# Side-chain replacements in an antibody Fv directed at a Streptomyces helix-turn-helix protein

The starting design was an antibody Fv, modelled with loops from both VH and VL resting against a helix-turn-helix domain-containing protein from Streptomyces.

Starting design: VH: QVQLQQSDAELVKPGASVKISCKASGYNFTEDVLHWVKQKPEQGLEWIGYIIAFDGKTKYNEKFKGKATLTADKSSSTAYMQLNSLTSEDSAVYFCKMHLDDYWGQGTTLTVSS VL: DIVMTQSQKFMSTSLGNRVSVTCKASQNVENSLAWFQQKPGQSPKTLIYSTSTRHSGVPDRFTGSGSGTDFTLTINNVQSEDLAEYFCQQDDLSPNTFGGGTKLEIK

Target: MHDRDPQQARRAARPSPPTPAETLGRRIAALRGEARLSQEKVFLEADIPRATYQRIEMGRADVRYSQLIRIAAVLRCHVRDLLP

Here is the predicted structure of the unmutated complex.
């Protein structure tokens, strides 16, 4: 019986530890949520293409340091607060 | 102690250019966004644009494109704003400001007079 | 451009009173609204950002409220050092634009 709800299914499969890029993306998303900003607001203000920004939050893109500075500015944090 | 120190007041003739400086100390100049703001005595504040000293990326208020040019020198921790083709409408106090924290320069008064 | 309107250019109050400075945007700016204080002869100082978040070191007698197009800075228990001009600013859309300011006088 593999009829577990989605939450139980996640507990049954132990995920690998997040990569550094995934950790960065999750931290950006968390800070964005605290600031009550949409992804669109952030990528427009940070001057980052939509698809690139979405991959950054998913941990699937190389991020330039200047892009991190711009994201941090929109989130009103220091760039070092984004880095592990 | 963080400080943004701007260059001294300027009195210039119409048609000239001027370059206003903003020197940062006690702060990591290259890891933040630096804004420039114009204030006229009888009017409010106007955002001119920003520069990121790390790579020189700028963004301008369209109203100031061609009027203002923003640059930065990482080695001296100094940002610059050049204003071209000056007219009396450019007479104002100009501020630099770091995006985070409340760090403002003291202002630079520009008077354009014939 | 988004026009920010502060309809009262001058306001007068007494020590200890509550005063409210209003700001109206020409279109929805969500919660992307900041308030600045500028005392005579000084540079501006950030009071509030994101509508209601006080900047570090700002006394809690300063509060911000509103959303969308209508915003208010409330100063409770007005002190003599609150003599200043107050500006709103939207940073929802470029170019970031400021209100014309409201000068608070304390009699």

All structures were predicted, and every binding outcome was computed from them rather than measured. Numbering is sequential along each chain, and binder positions are marked VH or VL.

VH Glu31, Ile52 and Phe54 covered a target helix bearing Tyr65, Ser66, Ile69 and Arg70, while VH Leu100 lay against the target loop from Arg76 to His78. VL Asp91 and Asp92 formed salt bridges with target Arg76 and Lys41, respectively. This design served as the first lead.

## VH Glu31Tyr

There was reason to expect that VH Glu31Tyr made binding neither stronger nor weaker. In CDR-H1, glutamate had hydrogen-bonded to target Tyr65 and rested against both Tyr65 and Val79. Tyrosine kept only the Tyr65 packing, suggesting that the hydrogen bond was dispensable. Glutamate was retained.

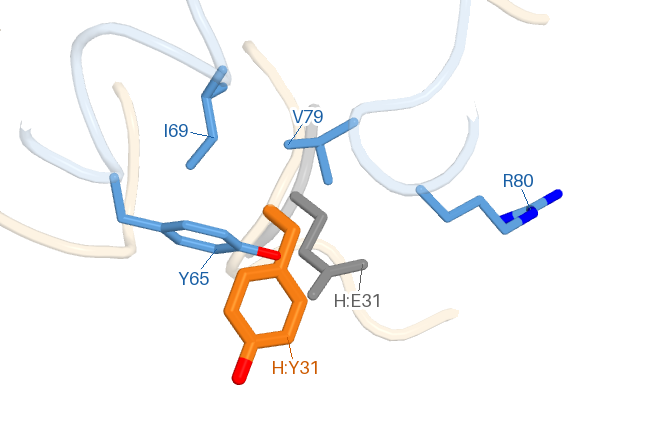
VH Glu31Tyr beside target Tyr65, Ile69 and Val79, with the old side chain gray, the new one orange and target residues blue. Dashes in these pictures mark polar contacts in a single prediction; a bond that most other predictions lack is treated as absent in the text.

## VH Leu100Tyr

Modelling of VH Leu100Tyr indicated impaired binding. The CDR-H3 leucine had fitted against target Arg76, Cys77 and His78, whereas the mutant could not be placed reliably. The larger ring may have crowded this loop, and leucine stayed.

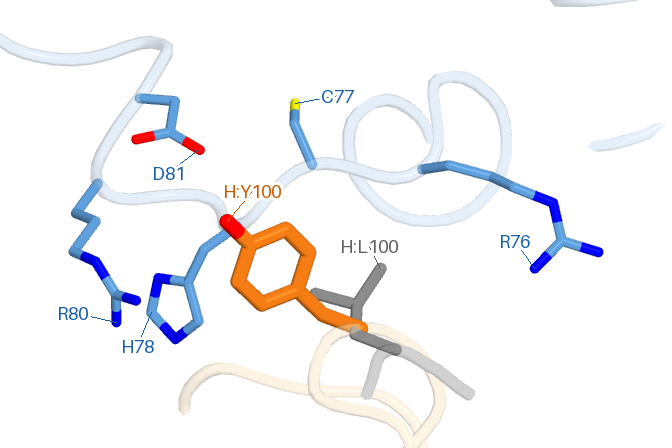
VH Leu100Tyr with target Arg76, Cys77 and His78.

## VH Phe54Leu

The computed interface of VH Phe54Leu was likely worse than that of the current lead. The CDR-H2 phenylalanine had covered target Tyr65, Ser66 and Ile69. No dependable binding arrangement emerged with leucine, which is hydrophobic but lacks a flat aromatic face. The replacement was dropped.

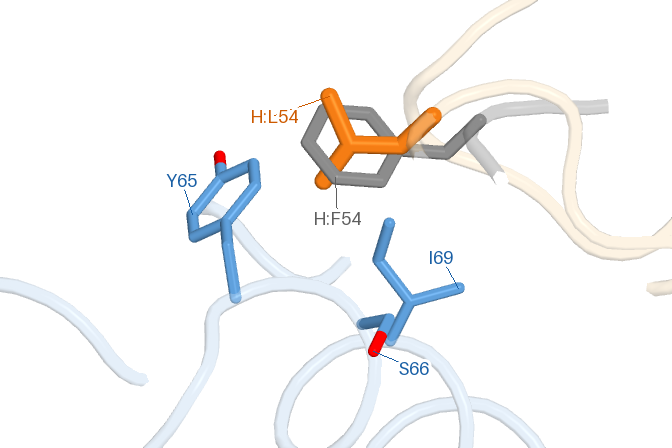
VH Phe54Leu with target Tyr65, Ser66 and Ile69.

## VH Leu100Phe

With VH Leu100Phe included, the binder was predicted to underperform the current lead. Leucine's packing along target Arg76 to His78 again gave way to an uncertain pose. This pointed to the ring, rather than tyrosine's hydroxyl, as the shared difficulty, and leucine was kept.

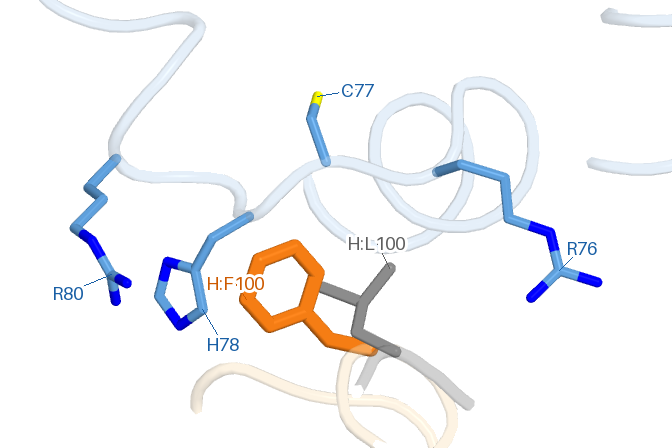
VH Leu100Phe with target Arg76, Cys77 and His78.

## VH Phe54Val

The VH Phe54Val mutant was expected to bind less avidly than the current lead. Its position on the target was unresolved, so no new contacts could be assigned. Both aliphatic replacements may have been too small to span target Tyr65, Ser66 and Ile69. Phenylalanine remained.

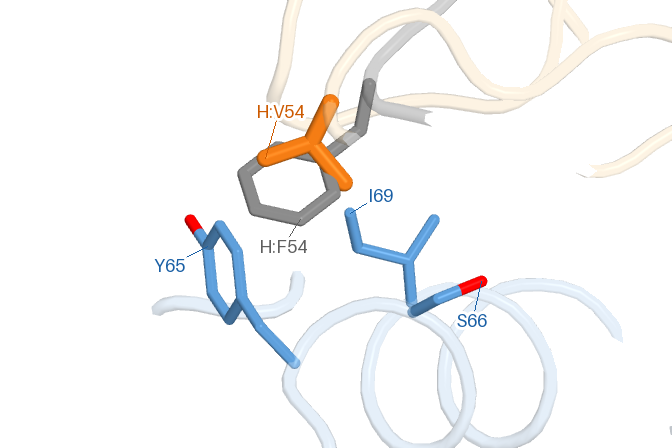
VH Phe54Val with target Tyr65, Ser66 and Ile69.

## VL Asp92Phe

There was reason to expect that VL Asp92Phe made binding much stronger. This CDR-L3 position exchanged a salt bridge with target Lys41 for packing against the same residue, whose long hydrocarbon stem can support a ring.

Elsewhere, VH Tyr50 met target Arg70, VH Lys59 replaced VH Lys57 in packing against target Asp47, and the VL Ser94 backbone hydrogen-bonded to target Glu45. The gain may therefore have reflected a wider resettling of the interface. The mutant became the current lead.

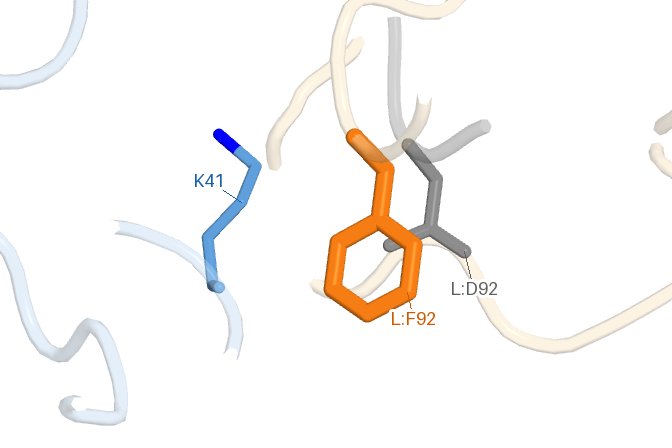
VL Asp92Phe with target Lys41.

## VH Asp32Phe

Model output for VH Asp32Phe pointed to impaired binding. The CDR-H1 aspartate had only grazed target Ile69. Phenylalanine reached target His78, as did VH Glu31, and VH Val33 gained packing. However, VH Glu31 lost its hold on target Tyr65, and VH Phe54 left target Ile69. Those losses along the helix apparently outweighed the gains, and aspartate was kept.

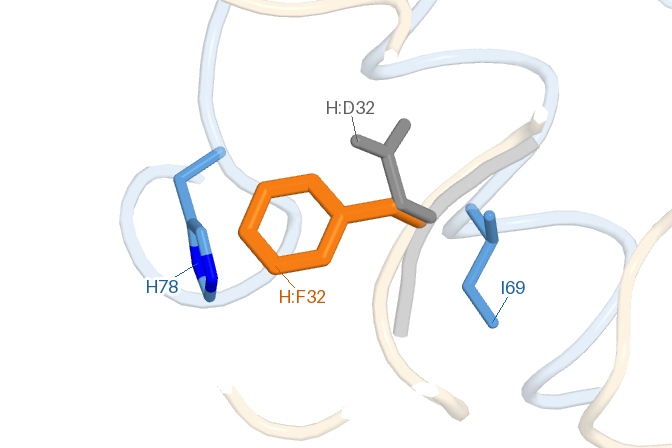
VH Asp32Phe with target Ile69 and His78.

## VH Leu100Pro

The predicted interface of VH Leu100Pro was likely better than that of the current lead. Proline preserved leucine's contacts with target Arg76, Cys77 and His78. VH Asp32 gained a hydrogen bond to target His78 and VH Phe54 settled against target Ser66, although other contacts lapsed, including the bond from VH Asp55 to that serine. Compact, rigid proline may have held CDR-H3 in a suitable shape, and it was carried forward.

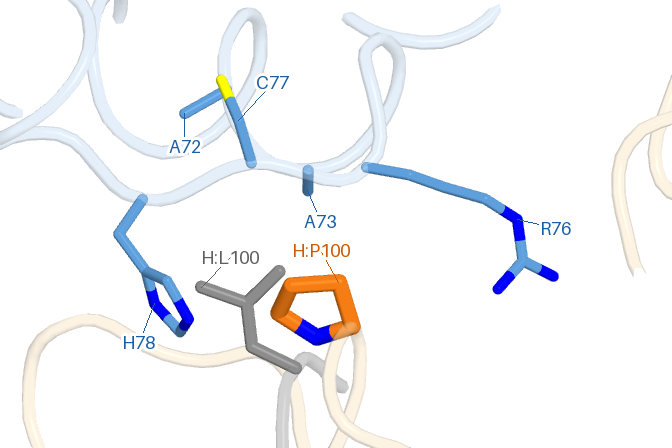
VH Leu100Pro with target Ala73, Arg76, Cys77 and His78.

## VL Phe92Trp

Carrying VL Phe92Trp, the binder was expected to fall behind the current lead. Tryptophan still lay against target Lys41 and added a backbone hydrogen bond to it. However, bonds were lost from VL Glu30 to target Ser38, VL Ser32 to target Lys41, and VH Asp32 to target His78. The bulkier ring probably disturbed the surrounding fit, and phenylalanine stayed.

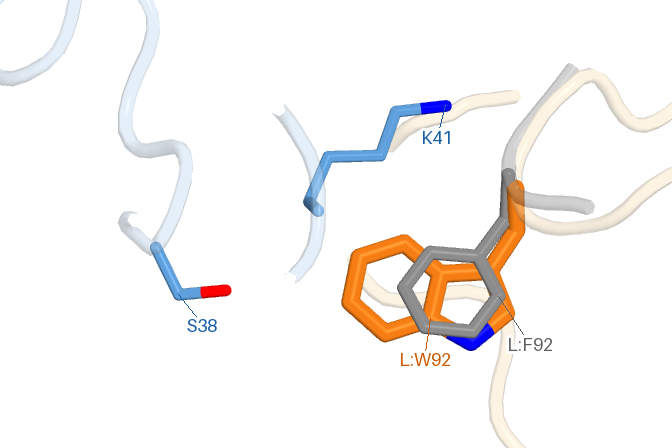
VL Phe92Trp with target Ser38 and Lys41.

## VH Tyr50Arg

The VH Tyr50Arg mutant was predicted to bind far less avidly than the current lead and was discarded. Both side chains at this CDR-H2 position made only marginal contact with target Glu45 and Arg70. VH Asp55 gained a salt bridge to target Arg70, while VH Lys57 lost its packing against target Asp47. Added positive charge near target Arg70 may have been unfavorable, but the contacts did not explain so large a decline.

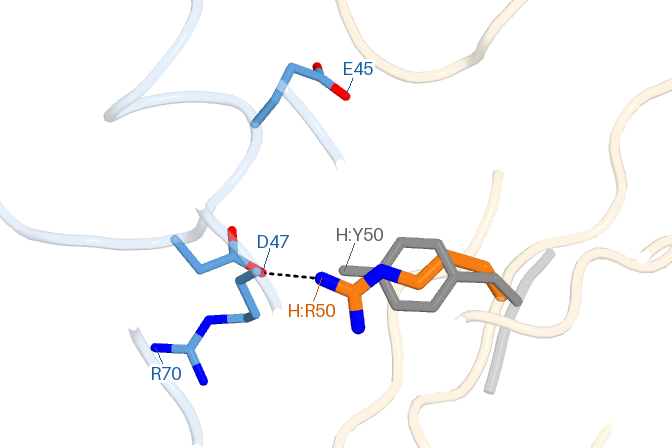
VH Tyr50Arg with target Glu45, Asp47 and Arg70.

## VH Pro100Arg

Modelling of VH Pro100Arg indicated weakened binding. Arginine covered target Arg76, Cys77 and His78 as proline had, but VH Asp32 and Asp101 lost their hydrogen bonds to target His78. A restored bond from VH Asp55 to target Ser66 seemingly did not compensate. A flexible, positive side chain may have been poorly suited beside target Arg76, and proline was retained.

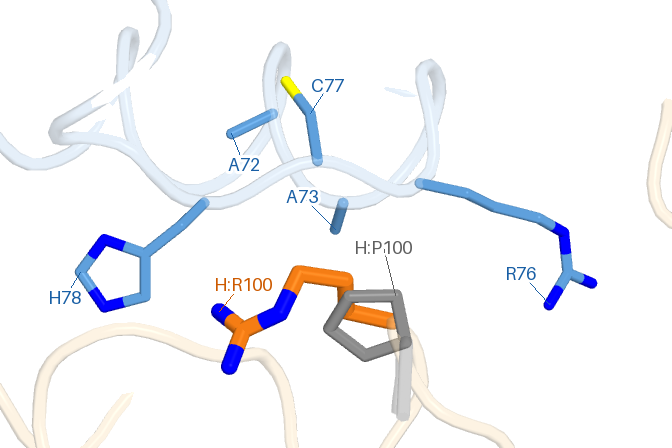
VH Pro100Arg with target Ala73, Arg76, Cys77 and His78.

## VL Asp91Asn

The computed interface of VL Asp91Asn was likely far worse than that of the current lead. In that lead, the CDR-L3 aspartate formed salt bridges with both target Lys41 and Arg76. Asparagine hydrogen-bonded to target Lys41 and touched Glu45, but formed neither bridge, and several CDR-H2 contacts shifted. Because the side chains are similar in size, the missing charge was the probable cause. The mutant was set aside.

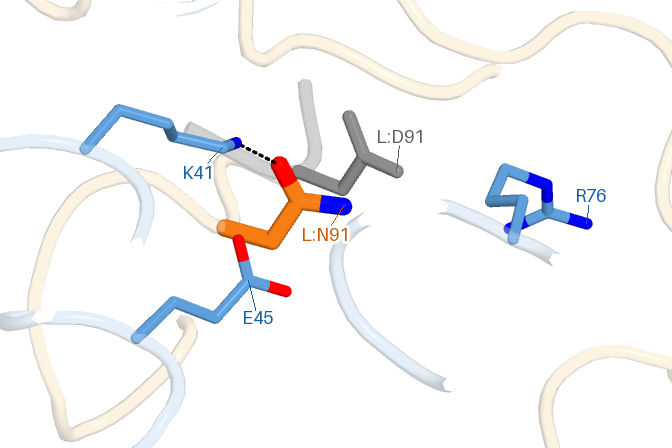
VL Asp91Asn with target Lys41, Glu45 and Arg76.

## VL Asp91Glu

With VL Asp91Glu included, the binder was predicted to outbind the current lead. Glutamate kept the salt bridge to target Arg76 and the backbone hydrogen bond to Lys41, but gave up the Lys41 salt bridge. New hydrogen bonds joined the VH Pro100 backbone to target Arg76 and VL Glu30 to the backbone of target Ser38.

The longer acid may have allowed a better fit around target Arg76, even though the positive VH Lys97 now lay near it. Together with the asparagine result, this suggested that the bridge to arginine mattered more than the one to lysine. The mutant became the current lead.

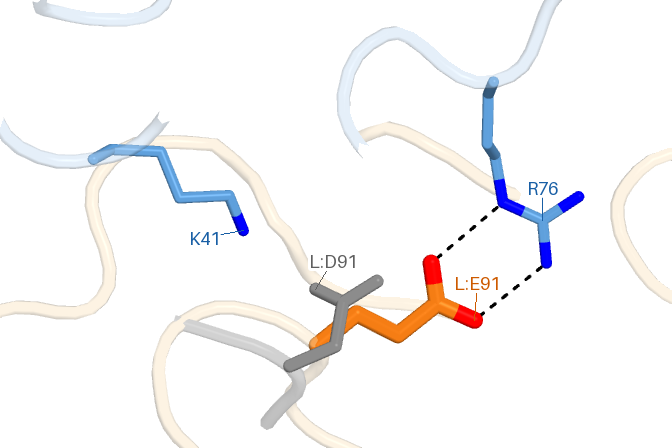
VL Asp91Glu with target Lys41 and Arg76.

## VL Ser32Ala

The VL Ser32Ala mutant was expected to bind much as the current lead did. The CDR-L1 serine had hydrogen-bonded to target Lys41, whereas alanine made no persistent contact. That bond seemed to add little, perhaps because VL Glu91 and Phe92 already engaged the lysine. Serine was kept.

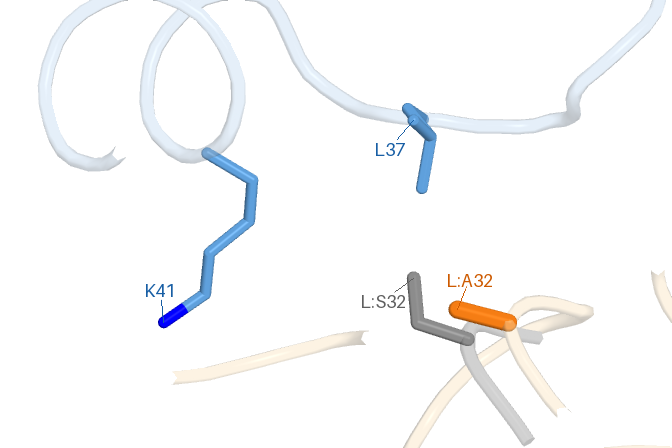
VL Ser32Ala with target Leu37 and Lys41.

## VL Ser94Arg

There was reason to expect that VL Ser94Arg made binding weaker. The CDR-L3 serine had hydrogen-bonded to target Glu45 through both backbone and side chain. Arginine instead formed a salt bridge with that glutamate and bonded to its backbone, while VL Glu30 lost its bonds to target Ser38. The new charge pair apparently did not repay these losses, and serine stayed.

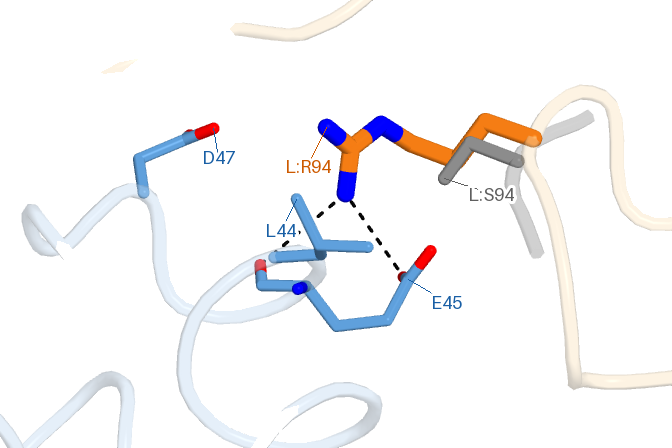
VL Ser94Arg with target Leu44, Glu45 and Asp47.

## VH Val33Thr

Model output for VH Val33Thr indicated essentially unaltered binding. Valine and the similarly shaped threonine both merely brushed target Ala73 from CDR-H1, so the added hydroxyl presumably had little to gain or disrupt. The current lead was unchanged.

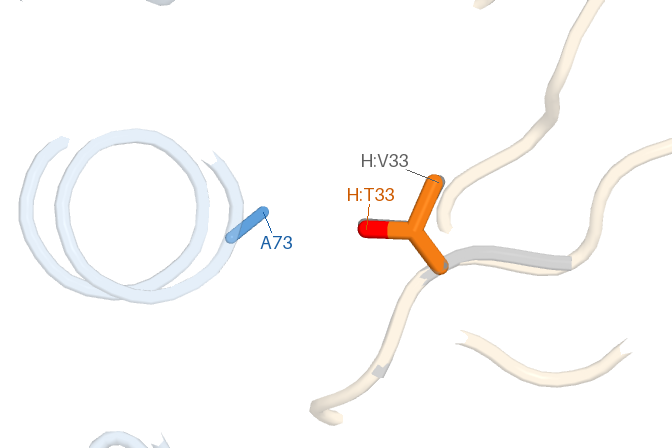
VH Val33Thr with target Ala73.

## VH Tyr50Met

The predicted interface of VH Tyr50Met was likely on a par with that of the current lead. Tyrosine had skimmed target Glu45 and Asp47, and methionine made no lasting contact. VH Lys59 switched its salt bridge from target Asp47 to Glu45. The ring thus appeared unnecessary, consistent with charge being the difficulty with arginine here. Tyrosine was retained.

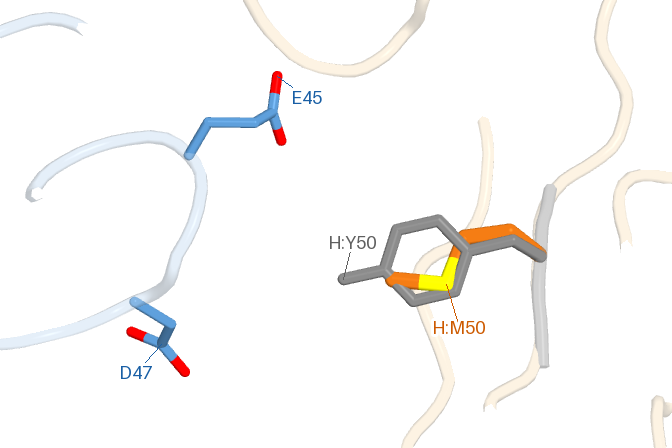
VH Tyr50Met with target Glu45 and Asp47.

## VH Lys97Glu

Carrying VH Lys97Glu, the binder was predicted to fall far short of the current lead. The replacement removed a positive charge near target Arg76, but glutamate found no stable partner on the target. The salt bridge from VH Lys59 to target Asp47 and the hydrogen bond from VL Ser32 to target Lys41 also disappeared. Lysine, at the base of CDR-H3, may have supported the loop's shape, although the contacts did not establish this. It was kept.

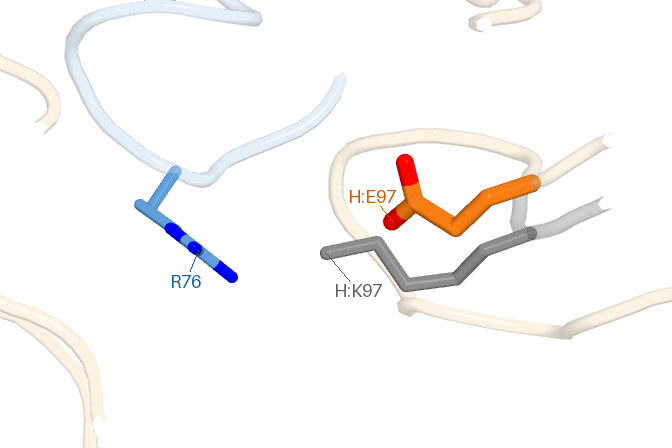
VH Lys97Glu with target Arg76.

## VH Leu100Pro/VL Asp91Glu/VL Asp92Phe

The best design overall combined these three replacements. It was predicted to bind far better than the starting design, and its interface was modelled with confidence.

Final design: VH: QVQLQQSDAELVKPGASVKISCKASGYNFTEDVLHWVKQKPEQGLEWIGYIIAFDGKTKYNEKFKGKATLTADKSSSTAYMQLNSLTSEDSAVYFCKMHPDDYWGQGTTLTVSS VL: DIVMTQSQKFMSTSLGNRVSVTCKASQNVENSLAWFQQKPGQSPKTLIYSTSTRHSGVPDRFTGSGSGTDFTLTINNVQSEDLAEYFCQQEFLSPNTFGGGTKLEIK

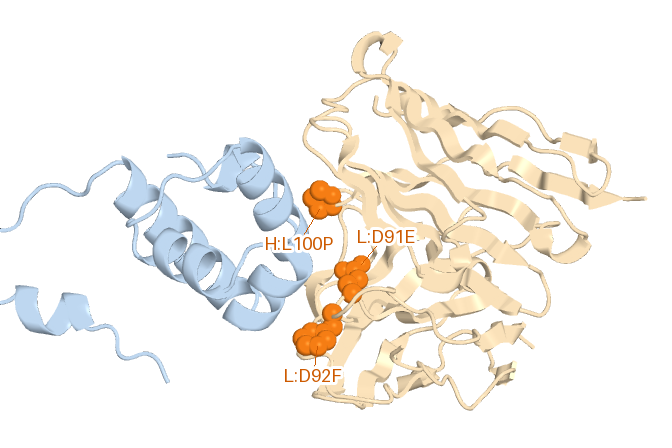
The final complex, with the target pale blue, the binder pale orange and the side chains that differ from the start as orange spheres.

## What the predictions favored

The predictions favored a binder that engaged target Arg76 from both chains. This called for an acid at VL 91, preferably glutamate, and a compact residue at VH 100, preferably proline, with VH Asp32 and Asp101 bonding to nearby target His78. Phenylalanine was preferred at VL 92, against target Lys41, and at VH 54, across target Tyr65, Ser66 and Ile69. Serine at VL 94 suited target Glu45, while VH 31, VH 33 and VL 32 tolerated the replacements tried.

The changes most strongly disfavored were neutralizing VL 91, placing arginine at VH 50 and reversing the charge of VH Lys97. The models also argued against aromatic rings at VH 100 or VH 32, smaller aliphatic residues at VH 54, tryptophan at VL 92, and arginine at VH 100 or VL 94. A new local contact was generally no predicted advantage when it cost several established contacts elsewhere.